# Nanobody variants against the terminase small subunit

The target is the terminase small subunit: MPMLDGLEDAGRIVGRQEQATQKLIKGFMEGREPNAIAAFICESMISLAQNIDAQNAKGREISRNMTSLLGYVQQLQSIYEDSPDDGDDELAELVKDSKA

The starting nanobody, numbered sequentially along its chain, is: QVQLVETGGGLVQPGGSLRLSCTASGFLFFLDDMNWVRQAPGKGLEWLSGIGNVNGATSYADSVKGRFTISRDNAKNTLYLQMNSLQPDDTAVYFCARLQLIFTDDGYDLEAYWGQGTQVTVSS

Backbone model:
Amino acid sequence: MPMLDGLEDAGRIVGRQEQATQKLIKGFMEGREPNAIAAFICESMISLAQNIDAQNAKGREISRNMTSLLGYVQQLQSIYEDSPDDGDDELAELVKDSKA
Amino acid sequence: QVQLVETGGGLVQPGGSLRLSCTASGFLFFLDDMNWVRQAPGKGLEWLSGIGNVNGATSYADSVKGRFTISRDNAKNTLYLQMNSLQPDDTAVYFCARLQLIFTDDGYDLEAYWGQGTQVTVSS
């Protein structure tokens, strides 16, 4: 890589919660098609993660924002649980899915 | 894995305008902060403009502020650069790039990924 004049000042700093949330979204969405609702949820998750990072930097409580973030994760999972053949029965998929 | 393809380059006269496009092949384009970077012949890379992943906030290098406009259309996985008032020293290969400072054990590292680029030539 040649010298990156000006690039060392480029790019936004991605905080720890946002970095973890991006990784979660990329892993979860691998092989899945985003739709408008999923995109809205994922964007909301990133916004919350950015807020959590900001509150952590100020030494403030983050438990309410973390609860909201986990709620969006659950909603994202719910959107895709009804799509596969075994998506409407999460317990059966965990215990008896021979197609896994 | 993001693949980035720049298009829209070409030959233009001084004072002219050109619009570059960058199409991302992944379905998660909306997660990426996106940037335009250029490399003039025999020179290093120069950052030009950036646009945020969620809030769409834009920023510009002083050398292009007022002449260039960055935008994105997340529904089409496309990043744009509108270039006005082009001059010969804007001649370069233009890249779209994902540039982020990510946390590591050693502090923050610049994570950079870009495509093959598109040539812009400003000449009479």

All structures and binding effects described here are computed predictions, and none is a laboratory measurement.

## The CDR loops

Does L101D, in the binder's CDR3, leave binding intact? Yes, predicted binding is essentially untouched, and the starting design remains the reference, the best design so far. Leucine rests against target G11 and I13, while its backbone hydrogen-bonds to the backbone of target R12 and V14. Aspartate loses only the G11 contact. The mutation may be tolerated because backbone pairing depends little on the side chain.

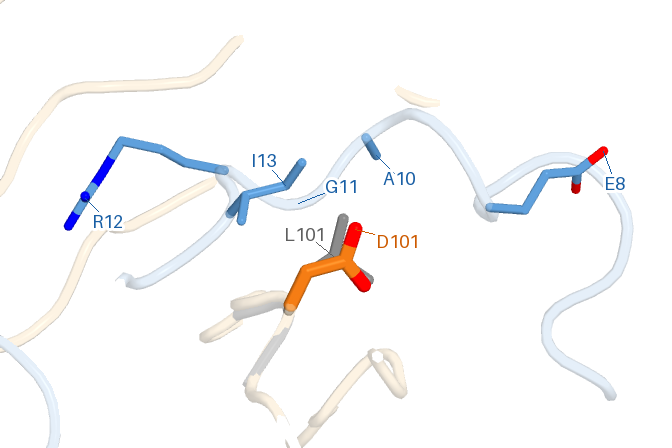
L101D near target G11, R12 and I13, with the old side chain gray, the new one orange and target residues blue. Here and below, any dashes link polar atoms that lie close in one sampled model; the discussion ignores those that don't recur across predictions.

Would a mutant with F30R in CDR1 and N53Q in CDR2 bind better or worse than the reference? Far worse, by prediction, and both mutations are dropped. In the reference, F30 lies against target C42 and E43, and N53 hydrogen-bonds to target E18. The mutant cannot be placed reliably on the target. Losing the aromatic ring or lengthening the amide could each be responsible.

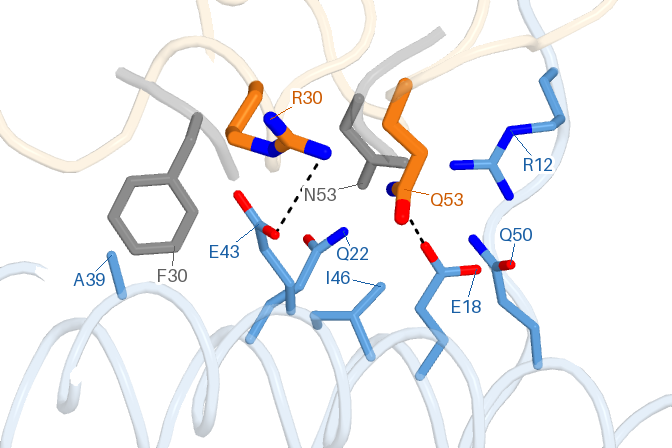
F30R and N53Q with target E18, A39, E43 and Q50.

Does the mutant with V54K in CDR2 and Q100D in CDR3 gain or lose affinity? It loses predicted affinity and is set aside. V54 normally touches target I46, and Q100 touches target V14. Both mutations bring charge to hydrophobic neighbors, a plausible cost, but the mutant's binding position is uncertain and the two effects cannot be separated.

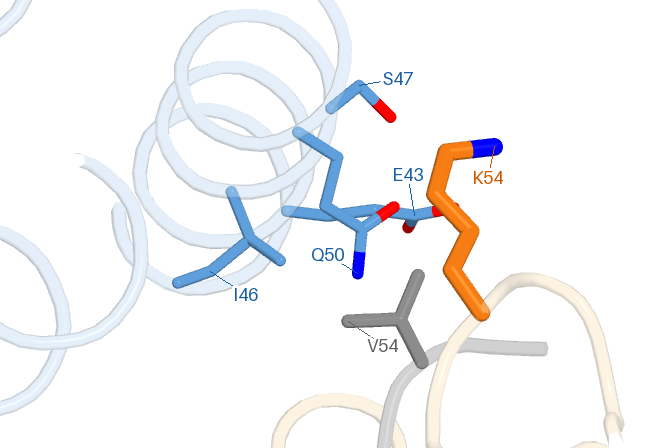
V54K beside target E43, I46, S47 and Q50.

## CDR3 beside target V14 and Q19

What is the expected outcome of I102L? Binding is likely improved, and this mutant becomes the reference. Isoleucine only grazes target Q19, whereas leucine settles against both Q19 and V14. Moving the side chain's branch away from the backbone may ease the fit where the target's loop meets a helix.

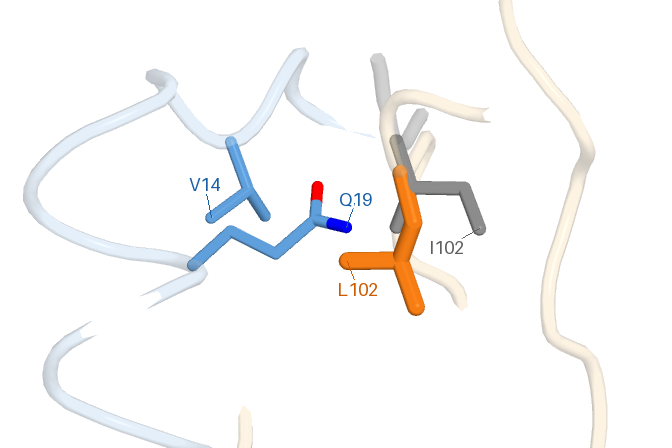
I102L beside target V14 and Q19.

Will F103E let the binder engage the target more strongly? Yes, more strongly in the prediction, so it is carried forward. Phenylalanine contacts target G15 and R16 and makes a backbone hydrogen bond to target Q19. Glutamate gives up R16, keeps the others and adds backbone pairing with target V14. Elsewhere, binder N53 gains a hydrogen bond to target R12, and binder Y108 trades contact with target I13 for a hydrogen bond to target E8. The benefit may come from how the loop sits, since the new charge forms no salt bridge.

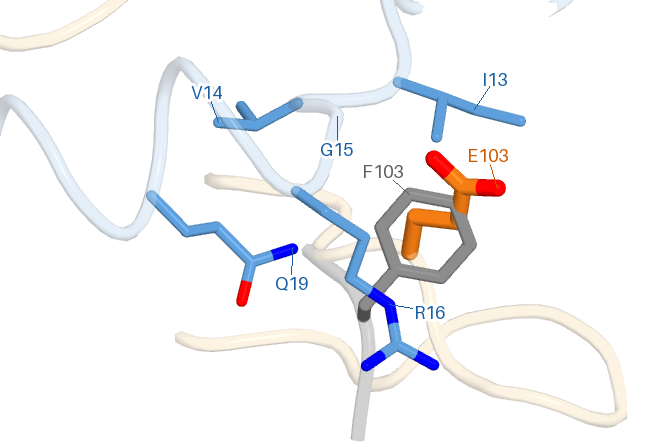
F103E with target V14, G15, R16 and Q19.

Does L102M leave binding intact? No, it impairs predicted binding, so leucine stays. Methionine touches the same target residues, V14 and Q19, so the local contacts do not explain the loss. The cost may be indirect: hydrogen bonds from binder Q100 to target Q22 and from binder Y108 to target E8 disappear, while Y108 returns to target I13.

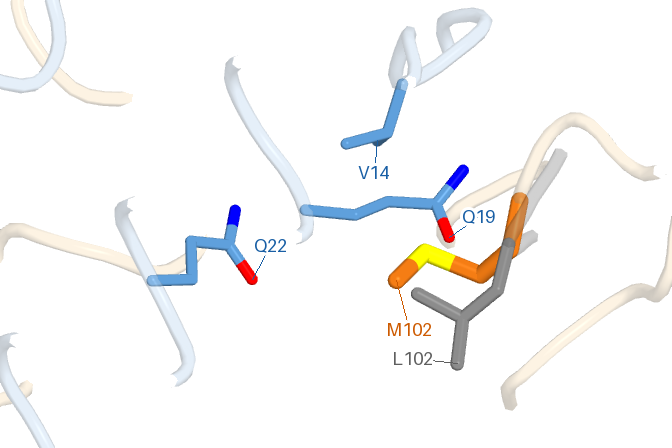
L102M with target V14, Q19 and Q22.

## CDR1 and the middle of CDR3

Would the CDR1 mutant L31E bind better or worse than the reference? It is predicted to bind far worse and is discarded. L31 nestles among target I25, K26 and I46, with a backbone hydrogen bond to target Q22. No dependable bound arrangement emerges with glutamate, probably because a carboxylate is costly to bury against this largely hydrophobic patch.

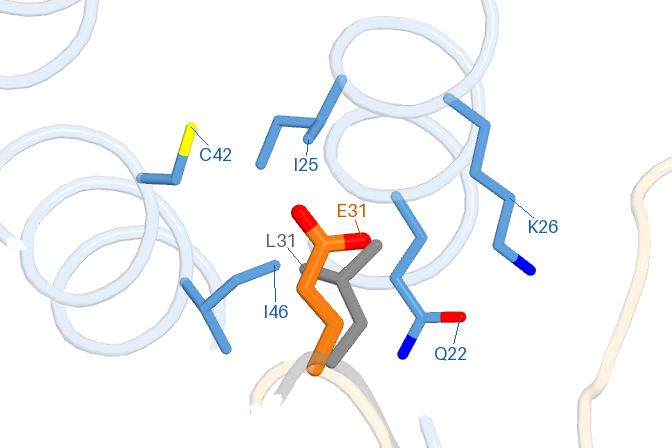
L31E, laid onto the earlier design's pose, with target Q22, I25, K26 and I46.

Does the CDR3 mutant T104V gain or lose affinity? Neither; computed affinity is about unchanged, and threonine stays. Both side chains merely brush target R16, so exchanging a hydroxyl for a methyl appears to matter little.

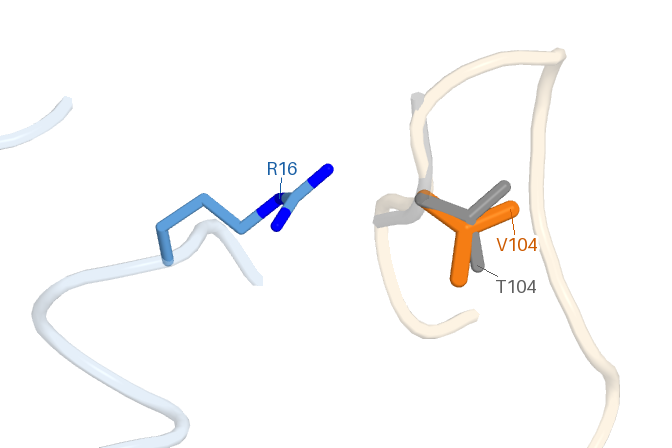
T104V beside target R16.

What outcome is expected when L28I in CDR1 is combined with L101D? Binding is likely impaired, and neither mutation is kept. Position 28 holds on to target M29 but loses K26. At 101, aspartate keeps target G11 and the V14 backbone bond and adds one to R12, but loses packing against L7, R12 and I13. Contacts shift elsewhere too, including loss of the bond from binder Y108 to target E8. The earlier tolerance of L101D casts suspicion on L28I, but the reference has since changed, so the cause remains open.

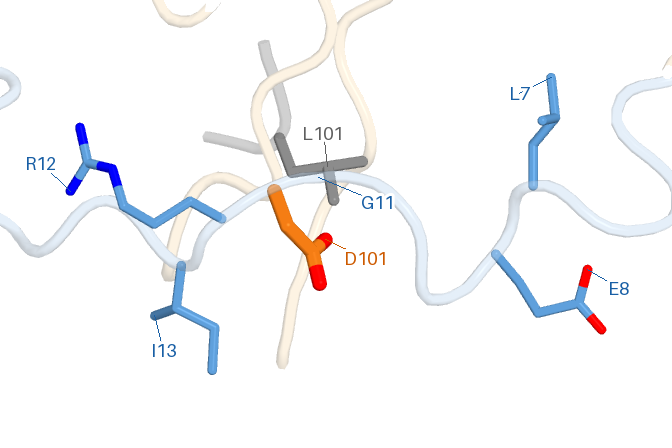
L101D with target L7, G11, R12 and I13.

Will D32F, in CDR1, let the binder engage more strongly? Yes, modelled binding is stronger, and this becomes the reference. Aspartate scarcely reaches target Q22, while phenylalanine lies against it. The ring's broad surface may outweigh the accompanying losses: binder L28 and L31 leave target K26, and binder N53 loses its hydrogen bond to target R12.

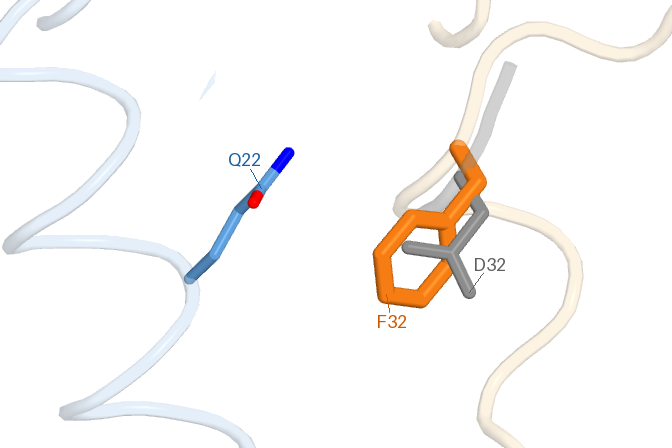
D32F beside target Q22.

Does L101I leave binding intact? Yes, the prediction is essentially unchanged, and leucine is retained. Isoleucine exchanges target G11 for A10 while preserving the I13 contact and the V14 backbone bond. This again suggests that the exact side-chain shape is secondary here.

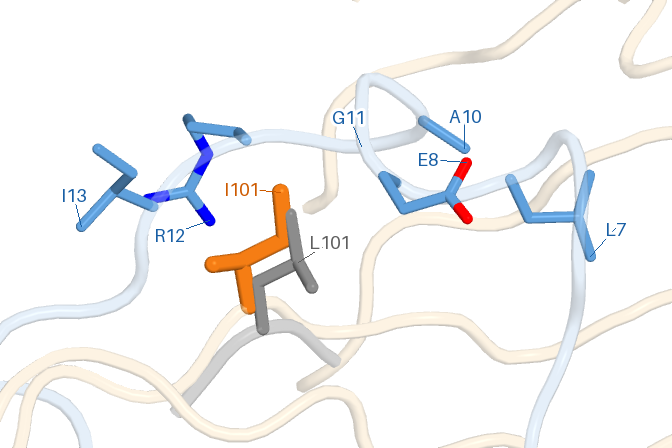
L101I with target A10, G11 and I13.

Would T104S bind better or worse than the reference? Neither; it is predicted to bind about the same and is not adopted. Serine, like threonine, only skims target R16, so the methyl group seems dispensable.

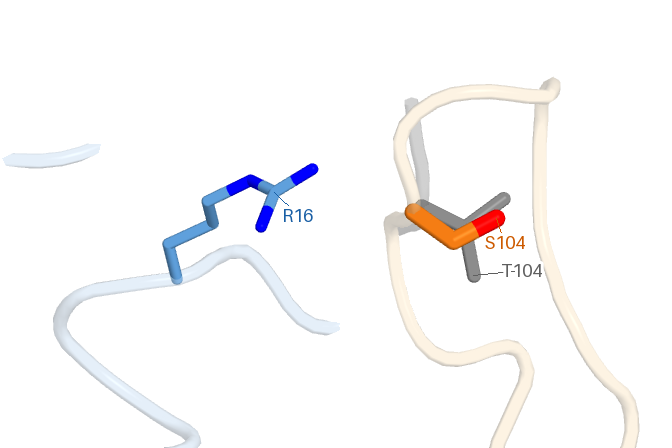
T104S beside target R16.

Does the mutant combining F32Q and L101M gain or lose affinity? It loses computed affinity, and the reference stands. Glutamine replaces the ring's packing against target Q22 with a hydrogen bond. Methionine loses target G11, keeps I13 and V14, and adds a backbone bond to R12. Given the tolerance at 101, losing the ring is the likelier cause, though neither mutation is tested alone.

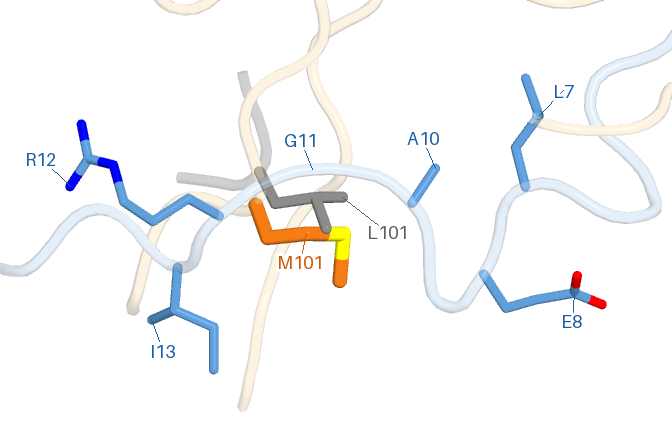
L101M with target G11, R12 and I13.

## Contacts along the target's loop and helices

What is the expected outcome of L102P? Binding is likely comparable, and leucine remains. Proline keeps target Q19 but loses V14, while binder D33 gains contact with target R12 and framework L45 with target L7. These gains may compensate. Since methionine touches V14 and fares worse, that contact alone cannot explain the preferences at 102.

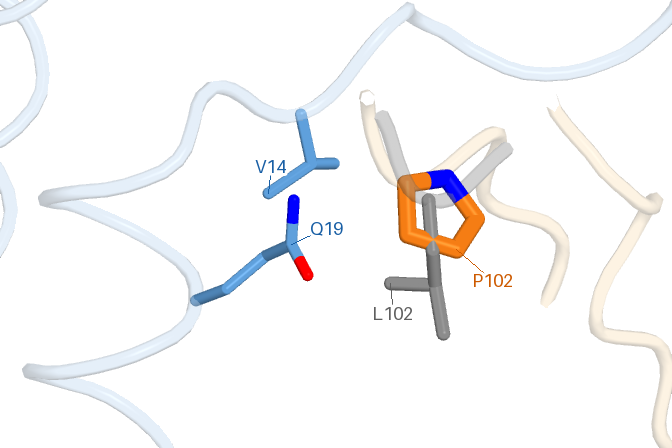
L102P beside target V14 and Q19.

Will Q100E let the binder engage more strongly? No, about as strongly by prediction, so it is not kept. Glutamate loses glutamine's contact with target V14 but still hydrogen-bonds to target Q22, which may be enough to accommodate the charge.

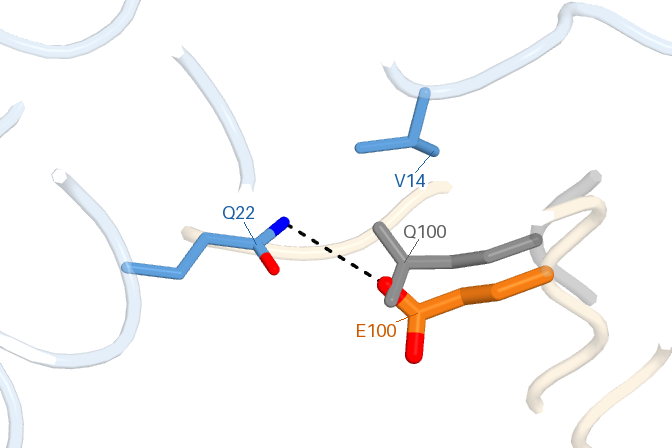
Q100E beside target V14 and Q22.

Does Y108F, in CDR3, leave binding intact? Yes, modelled binding is essentially untouched, and tyrosine stays. Both rings lean on target I13, suggesting that the hydroxyl contributes little in this reference.

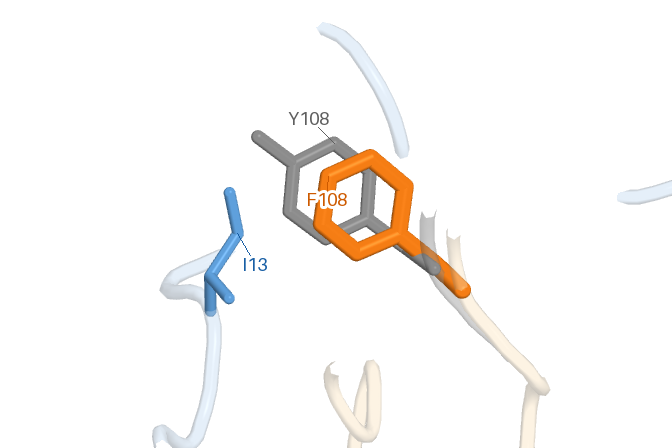
Y108F beside target I13.

Would a mutant with F30H and Q100R bind better or worse than the reference? Better, by prediction, and both mutations are kept. F30 touches target P34, C42 and E43, whereas histidine touches A39 and E43 and hydrogen-bonds to E43. Arginine preserves glutamine's contact with target V14 and its bond to Q22. Binder L31 also gains target C42 and E43, and binder T104 gains a backbone hydrogen bond to target R16. A polar ring plausibly suits the acidic E43, but neither mutation can be credited alone.

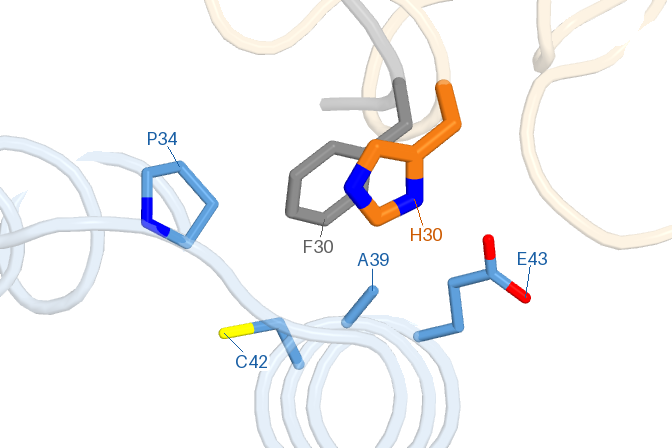
F30H with target P34, A39, C42 and E43.

## The whole interface

Which design ranks highest overall? It is the one carrying F30H, D32F, Q100R, I102L and F103E, which has a confidently modelled interface and is predicted to bind far better than the start.

Its sequence is: QVQLVETGGGLVQPGGSLRLSCTASGFLFHLFDMNWVRQAPGKGLEWLSGIGNVNGATSYADSVKGRFTISRDNAKNTLYLQMNSLQPDDTAVYFCARLRLLETDDGYDLEAYWGQGTQVTVSS

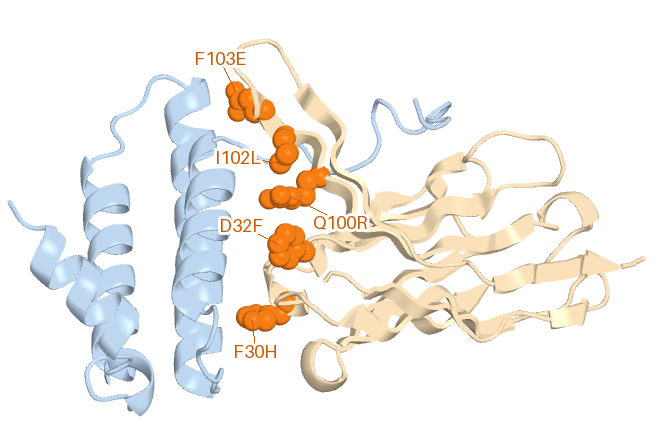
The final complex, with the target pale blue, the binder pale orange and side chains that differ from the start as orange spheres.

What does this target want from a binder? Along its loop, the predictions favor a CDR3 whose backbone pairs with target R12 and V14 through positions 101 and 103. Position 101 accepts leucine, isoleucine or, in the starting design, aspartate. Glutamate is preferred to phenylalanine at 103, and leucine to isoleucine or methionine at 102, where proline is comparable. Positions 104 and 108 tolerate conservative changes. The final model also has salt bridges from binder D33 to target R12 and binder D105 to target R16, and hydrophobic framework residues covering target L4, L7 and A10, all untested by mutation.

Against the helices, the predictions favor leucine at binder position 31 and histidine at 30 together with arginine at 100. They also favor phenylalanine at 32, although it is not among the final model's main contacts. Binder L28 and V54 supply hydrophobic contact with target M29 and I46, respectively. The predictions argue most strongly against glutamate at 31 and the pairing of F30R with N53Q, and also against V54K with Q100D, L28I with L101D, and F32Q with L101M.